# A helical minibinder for a TfoX N-terminal domain

Target, a TfoX N-terminal domain-containing protein from Hyphomicrobiales: MTARKPTSAAPEAETRLYAAAVAATEGCELKGATMPYTSINGNMYSFLDKNGVVAIRLGEAERVELGQIGGEPYVHESGAAMKEYMSLPSSILADGKSAAGWLTRSLAFAATLKPKATARSKKA

Starting minibinder, 85 residues: GEEEREKAREELLKRMEKFFEKQEKKNPKLAKKFLKRLEKLKKAPDEDFLEALRDLTDDIMPFYPDAEGLEDLMDYIDDYARRFQ

Structure prediction before any mutation:
């Protein structure tokens, strides 16, 4: 069978680094196992793709700043260009304090977005 | 057993179908493409189902990152994969 244990084989190191960075970031909750991600109020703001690239959602100023140090607009391998998402350079992911700093800024941006209802909260 | 897995698979597929159908009002062409991919997933051999599920799931977040119910669906997919990997 193919190596479809999706979070363990191909991105093992990046999976560990991403999980550690999320755990080190106040207010961030790691979700998902098949594809790890973070969200707030129903708005996703980071995830780890199957190739080990962390995608991180940011406001414009932060995207410019990250771009100056190696981040690039994130395009999923399916061809989906994800608005407001940047790749997080592997050197930043490997530096837990730096990664947590960027996750904090991403969380702050996502917290400004309109909340998305779950099935239960929708009745409110 | 096999009966438990098949029942869980049927429930998973029903939840995925409901999720994509809910998206039709906003973007019917995209939702139709995902529903078509879901029909292919329904036909995947048992041995390949988890891989096919992962391949489809990898595309949900990039195309529906802010969709209502996405986290609930992802939770269910993760639970299925954990139970039957």
């Amino acid at each position: 069978m193919t190596a479809r244990k999706p979070t363990s084989a191909a991105p093992e190191a990046e999976t560990r680094l991403y999980a550690a960075a999320v755990a080190a970031t106040e207010g961030c909750e790691l979700k998902g196992a098949t594809m790890p991600y973070t969200s707030i109020n129903g708005n996703m703001y980071s995830f780890l793709d199957k190739n080990g690239v962390v995608a991180i959602r940011l406001g414009e100023a932060e995207r410019v700043e990250l771009g100056q140090i190696g981040g690039e607009p994130y395009v999923h391998e399916s061809g989906a260009a994800m608005k407001e998402y940047m790749s997080l350079p592997s050197s930043i992911l490997a530096d837990g304090k730096s990664a947590a700093g960027w996750l904090t800024r991403s969380l702050a941006f996502a917290a400004t977005l309109k909340p998305k209802a779950t099935a239960r909260s929708k009745k409110a | 057993g096999e009966e438990e897995r098949e029942k869980a698979r049927e429930e998973l597929l029903k939840r995925m179908e409901k999720f994509f159908e809910k998206q039709e009002k906003k973007n019917p062409k995209l939702a139709k493409k995902f529903l078509k991919r879901l029909e292919k997933l329904k036909k995947a051999p048992d041995e390949d189902f988890l891989e096919a599920l992962r391949d489809l799931t990898d595309d949900i977040m990039p195309f529906y990152p802010d969709a209502e119910g996405l986290e609930d669906l992802m939770d269910y997919i993760d639970d299925y994969a954990r139970r039957f990997q």

The site combined target strands carrying Y37, S39, M44, F47 and R57 with surrounding loops, among them K31 to M35, H76 to M82 and K116 to A119. The binder met it with its third and fourth helices and the loop between them. All structures and binding outcomes described here were computed, and none came from an assay. Each candidate was made from the current lead, initially the starting design, and compared with it.

## Helix 3 and the connecting loop

The first candidate carried P62T, near the end of binder helix 3. Computed binding went up, and it became the current lead. Proline had rested against target H76 alone, whereas threonine also reached target F47 and M82. Its small branched side chain apparently suited this largely nonpolar patch, although contacts also shifted elsewhere, with binder M61 losing target F47 and binder D75 gaining a salt bridge to target R120.

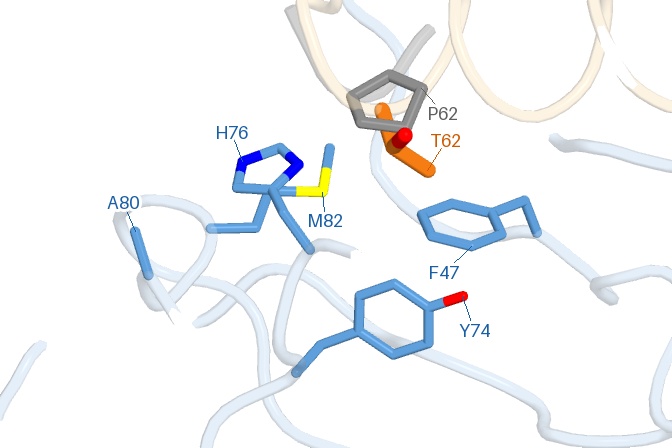
P62T beside target F47, Y74, H76, A80 and M82, with the old side chain gray, the new one orange and target residues blue. In every panel, a dashed line is a polar contact in that particular model; a bond that most other predictions lack is treated as absent in the text.

D48F and D59I, both in helix 3, together left computed binding about the same and were not kept. Binder position 48 had no steady contact as either residue. Isoleucine at 59 removed a negative charge near target E77 but found no partner, and binder D58 now lay near E77, so the repulsion may simply have moved.

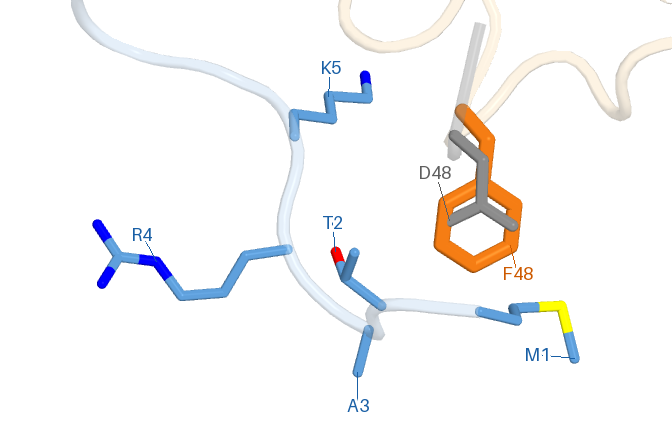
D48F with target M1, T2, A3, R4 and K5.

E68Y, in the connecting loop, was computed to be neutral, and the lead stood. Tyrosine packed against target A117, which glutamate had only grazed, while binder D72 lost a hydrogen bond to the backbone of target A119. The gain and loss may have offset each other.

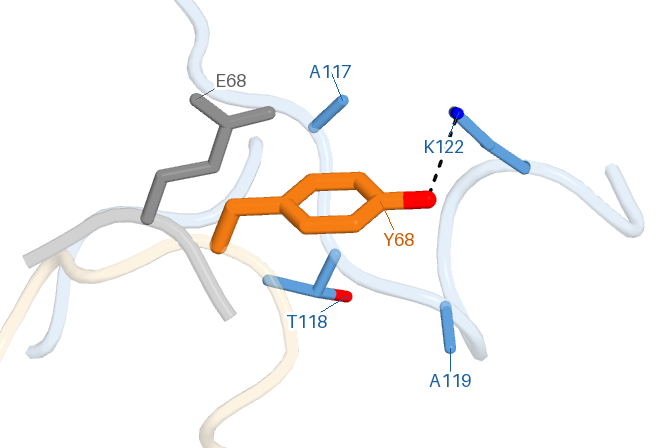
E68Y with target A117, T118, A119 and K122.

## The two helices and the loop around target T34

The next candidate combined M61F in helix 3 with D78H in helix 4. It was computed to be strongly unfavorable and was discarded. Binder M61 had lain against target M35 and Y37, while binder D78 had hydrogen-bonded to target T34 and to the backbone of A33 and T34. With both replaced, no reliable binding arrangement emerged. A rigid phenyl ring might not fit where flexible methionine had, and histidine lacks aspartate's negative charge, but their effects could not be separated.

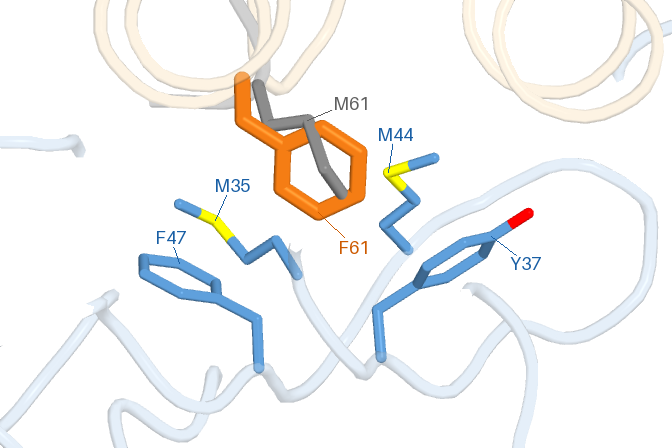
M61F with target M35, Y37, M44 and F47.

I77Y, in helix 4, was expected to hurt binding and was rejected. Isoleucine had only brushed target T34; tyrosine hydrogen-bonded to it and packed against target M35. However, binder R54, M61 and T62 lost their packing against target T34, Y37 and F47, respectively. The larger ring may have made room for itself at the expense of helix 3.

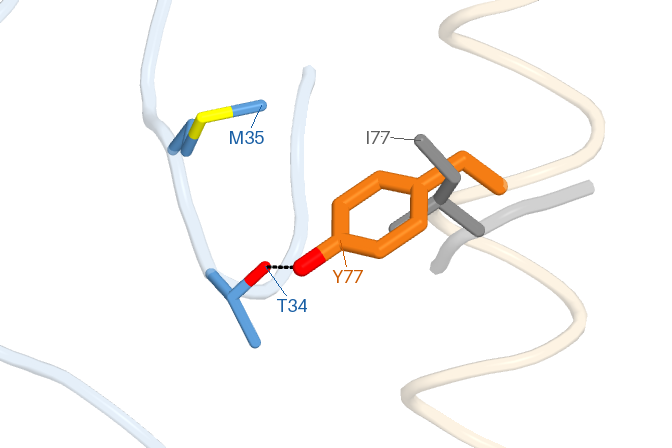
I77Y with target T34 and M35.

With D55E in helix 3 and Y76E in helix 4, computed binding held level, and neither was retained. Binder D55 had formed a salt bridge with target K50 that the longer glutamate did not keep, suggesting that this ion pair contributed little. Binder position 76 had no steady partner before or after.

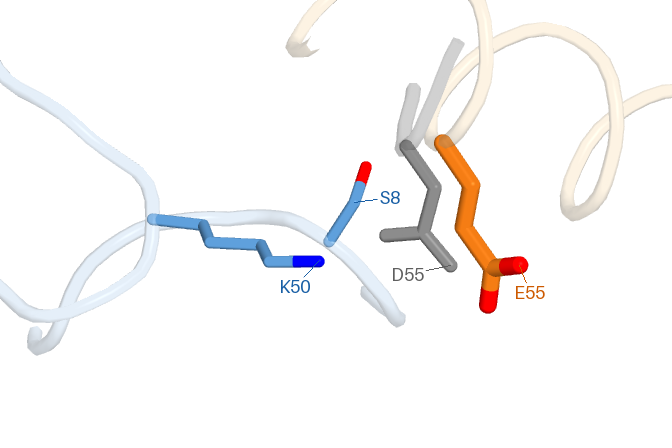
D55E with target S8 and K50.

Pairing F63T in helix 3 with D78E brought computed binding down, so the lead was unchanged. Threonine gave up most of the packing that phenylalanine had made against target H76. Glutamate retained the charge at binder position 78, but its backbone hydrogen bonds shifted to target G32 and A33, and its bonds to T34 disappeared. Either the missing ring or the longer acid could have been responsible.

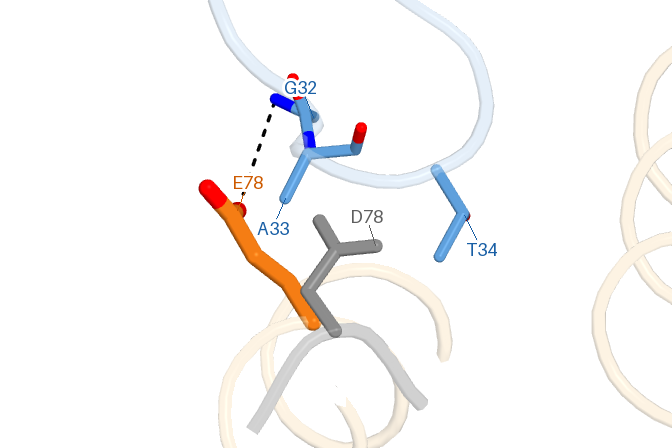
D78E with target G32, A33 and T34.

A67N in the connecting loop, together with D78N, was computed to be unfavorable and was set aside. Binder position 67 lost a faint contact with target K116. Asparagine at 78 hydrogen-bonded to the backbone of target A33, T34 and M35, but lacked aspartate's charge and its additional bond to T34. A carboxylate may suit this loop better than a neutral amide, though the accompanying substitution left that uncertain.

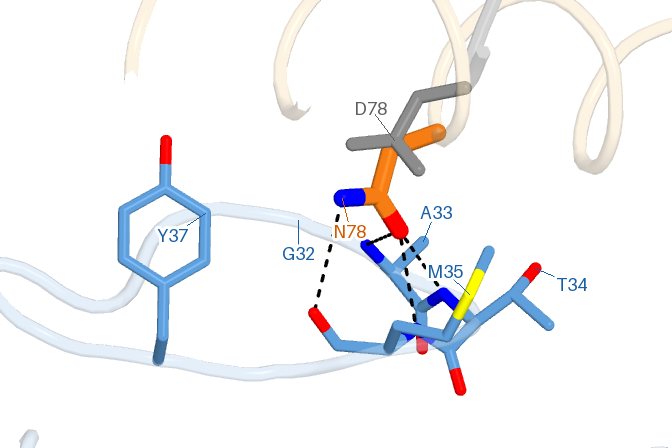
D78N with target G32, A33, T34, M35 and Y37.

## The nonpolar patch around target M44

D58P in helix 3 and P65V in the connecting loop were together expected to help, and this candidate became the current lead. Proline at 58 stayed against target M35, giving up aspartate's contacts with target K50 and removing a charge beside a nonpolar side chain. At 65, proline had touched only target M82, while valine also packed against M44 and Y85. Binder M61 and L70 regained target F47 and M44, respectively. Fuller hydrophobic packing was a plausible explanation, but neither substitution was tested alone.

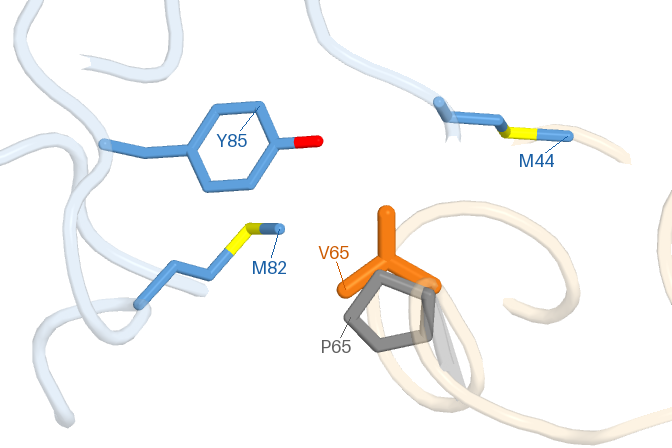
P65V with target M44, M82 and Y85.

## Helix 4 and the binder's C-terminus

Y76E, now tried by itself, made no appreciable difference to computed binding and was not adopted. Neither tyrosine nor glutamate at this binder position engaged the target steadily, which probably explained the tolerance for such different chemistry.

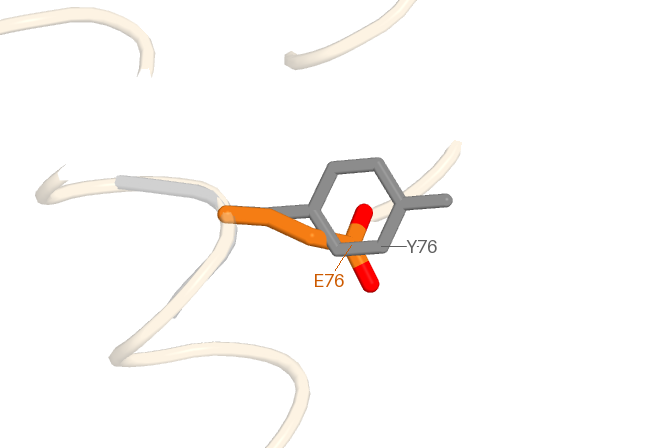
Y76E, with no target residue close enough to be drawn.

Q85E, at the binder's C-terminus, was likewise computed to be neutral, leaving the lead in place. Glutamine had no steady contact, and glutamate merely skimmed target T7. Binder E71 picked up packing against target T118 without evident benefit.

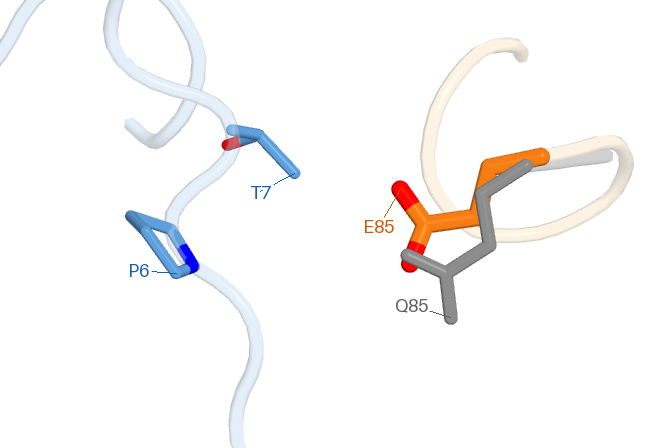
Q85E with target P6 and T7.

For the combination of E68D and Q85M, computed binding fell, and both were dropped. The shorter acid at binder position 68 kept a marginal contact with target K116 but no longer reached A117. Methionine at 85 packed against target T7, where glutamine had made no lasting contact. Meanwhile, binder M61 and L70 lost target F47 and M44. Gains at the rim may not have repaid looser central packing, although the contacts did not identify which substitution mattered.

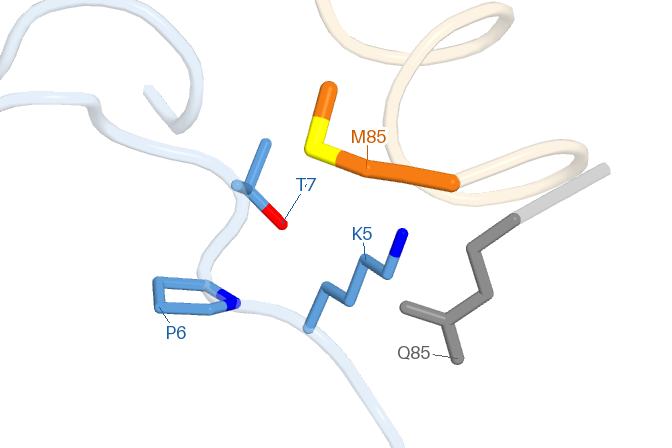
Q85M with target K5, P6 and T7.

## The loops around target H76 and A33

A candidate bearing F63K and D78Y was expected to hurt binding severely and went no further. The binder adopted a different pose. Lysine at 63 left target H76, where phenylalanine had packed, and lay loosely near target K116 and T118. Tyrosine at 78 abandoned aspartate's site at target G32 to T34, instead contacting M35, K50, H76 and E77 and hydrogen-bonding to H76. Replacing an aromatic contact and a compact hydrogen-bond acceptor at once probably removed much of what had oriented the binder.

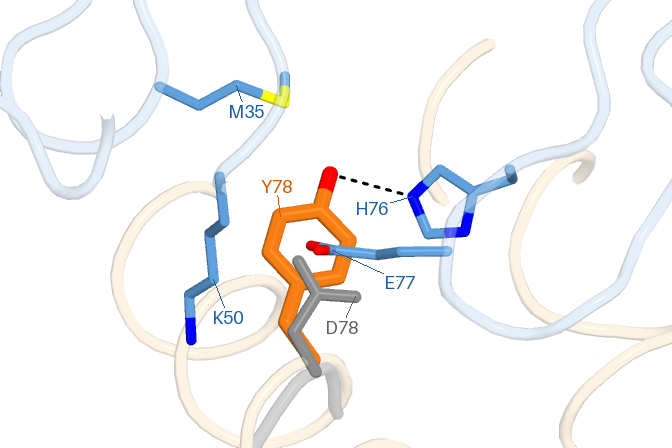
D78Y with target M35, K50, H76 and E77, the old binder laid onto the new pose.

A81V, in helix 4, was computed to be favorable and gave a new lead. Alanine had scarcely reached target T34; valine packed against target A33, as did the neighboring binder R82. The gain came although binder M61 lost target F47, E71 lost packing against target Y37, and D78 lost its bond to the backbone of target T34. A modestly larger nonpolar side chain seemed to complement the small alanine in the target loop.

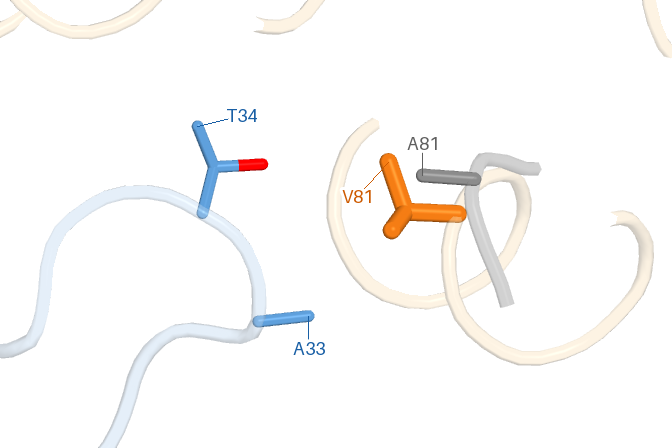
A81V with target A33 and T34.

## The face of target Y37

Computed binding rose with M74I and D75L, adjacent substitutions in helix 4, and both were carried forward. Isoleucine preserved methionine's packing against target Y37. Leucine surrendered aspartate's salt bridge to target R120 for a light touch on the same ring. Binder E71 now both packed against Y37 and hydrogen-bonded to it, and binder D66 gained a backbone hydrogen bond with target K116. More nonpolar surroundings may have helped seat the tyrosine, but the credit belonged to the pair.

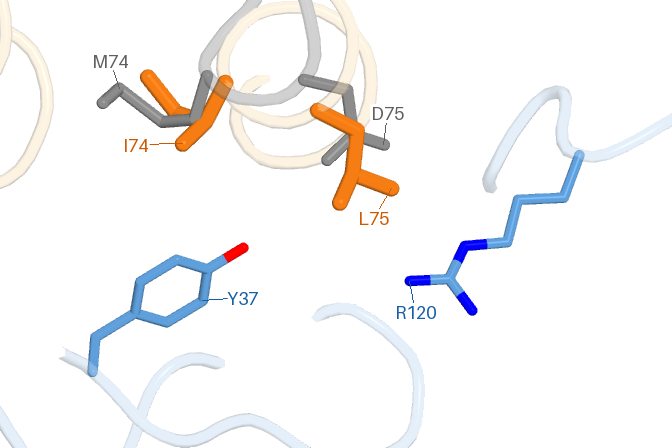
M74I and D75L with target Y37 and R120.

## The length of helix 3

R54I with T62H was computed to be unfavorable, and the lead was retained. Isoleucine traded arginine's hydrogen bond to the backbone of target A33 for packing against target P6 and T34. Histidine kept threonine's neighbors, target F47, H76 and M82, and added M35 and Y74, but lost the hydrogen bond that threonine made to H76 in the current lead. The lost bonds, or crowding by the ring, may have outweighed the broader contact.

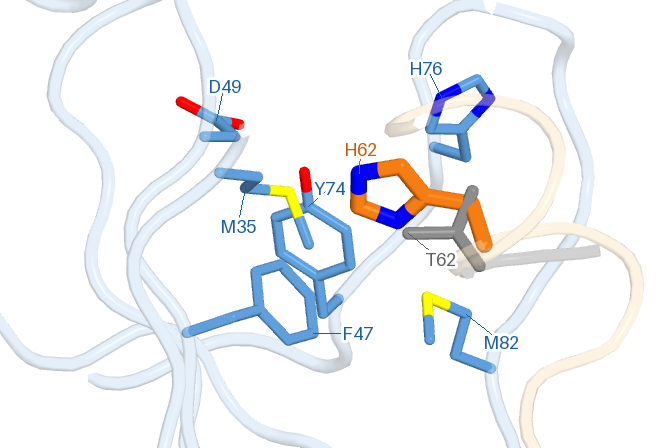
T62H with target M35, F47, D49, Y74, H76 and M82.

E51H was expected neither to help nor to hurt, and it was not kept. Glutamate had made a glancing contact with target T7, while histidine packed against target K5. Both lie near the target's N-terminus, a possibly flexible stretch where packing may be worth little.

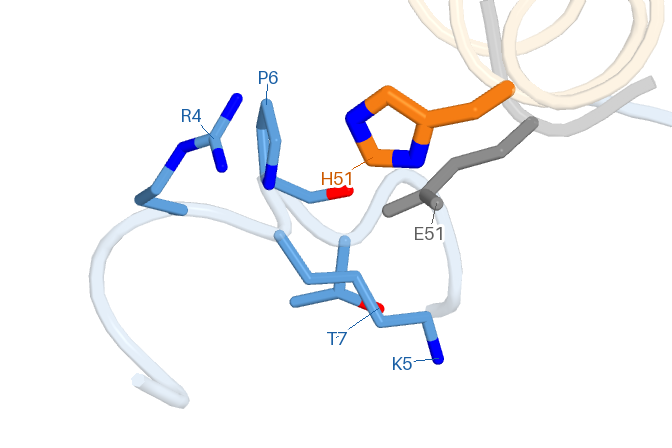
E51H with target R4, K5, P6 and T7.

D55E combined with F63H left computed binding essentially unchanged, and the lead stayed. Glutamate at binder position 55 hydrogen-bonded to target S8, which aspartate had only brushed. Histidine at 63 maintained phenylalanine's packing against target H76 but not S78, and binder T62 lost its hydrogen bond to H76. Since threonine and lysine at 63 had appeared in poorer candidates, a ring may be the useful feature there, though none of these was tested alone.

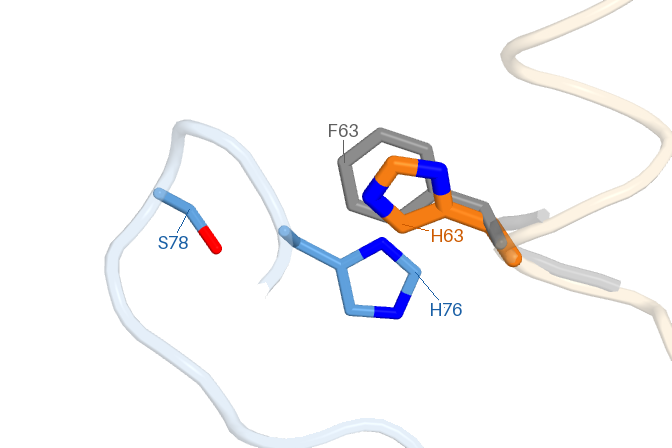
F63H with target H76 and S78.

## What the target wanted from a binder

The best design carried D58P, P62T, P65V, M74I, D75L and A81V. Its computed binding was far better than that of the starting design, and its interface was predicted with confidence.

Final sequence: GEEEREKAREELLKRMEKFFEKQEKKNPKLAKKFLKRLEKLKKAPDEDFLEALRDLTPDIMTFYVDAEGLEDLILYIDDYVRRFQ

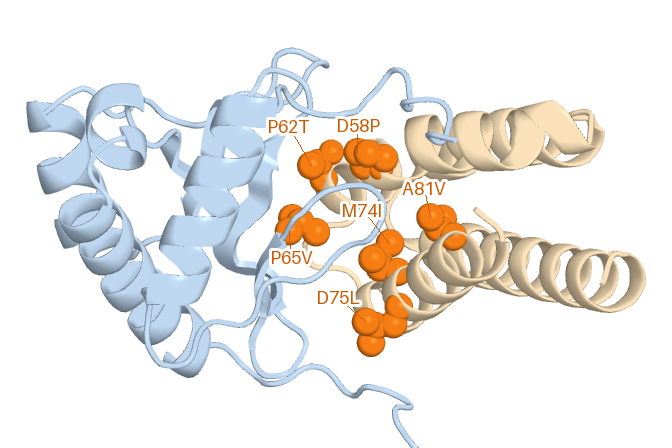
The whole final complex, with the target pale blue, the binder pale orange and the side chains that differ from the start as orange spheres.

The predictions favored a closely fitted center built from small or medium side chains. Binder P58 and M61 lay against target M35, M61 and I74 against target Y37, and V65 against target M44, M82 and Y85. Threonine at binder position 62 combined packing with a hydrogen bond to target H76, beside a ring at binder position 63. Valine at binder position 81 covered target A33. Only the gains from P62T and A81V were isolated; the others, including leucine at 75, came in pairs.

Polar contacts framed this center. Binder R54 and D78 hydrogen-bonded to the backbone of target A33, and every candidate that replaced D78 was predicted to bind less well, though each carried a second substitution. Binder D66 paired with target R57, while binder E71 paired with target K31 and hydrogen-bonded to Y37 and S39. These two acids were never varied, so their importance was inferred from their contacts.

The predictions argued against tyrosine at binder position 77 and, less directly, against rings at 61, 62 and 78 or the loss of the ring at 63. Substitutions at binder positions 48, 51, 55, 59, 68, 76 and 85 offered no computed gain. Overall, the predictions favored keeping the short acid at 78 and filling nearby nonpolar surfaces with compact side chains, rather than adding bulk or contacts at the rim.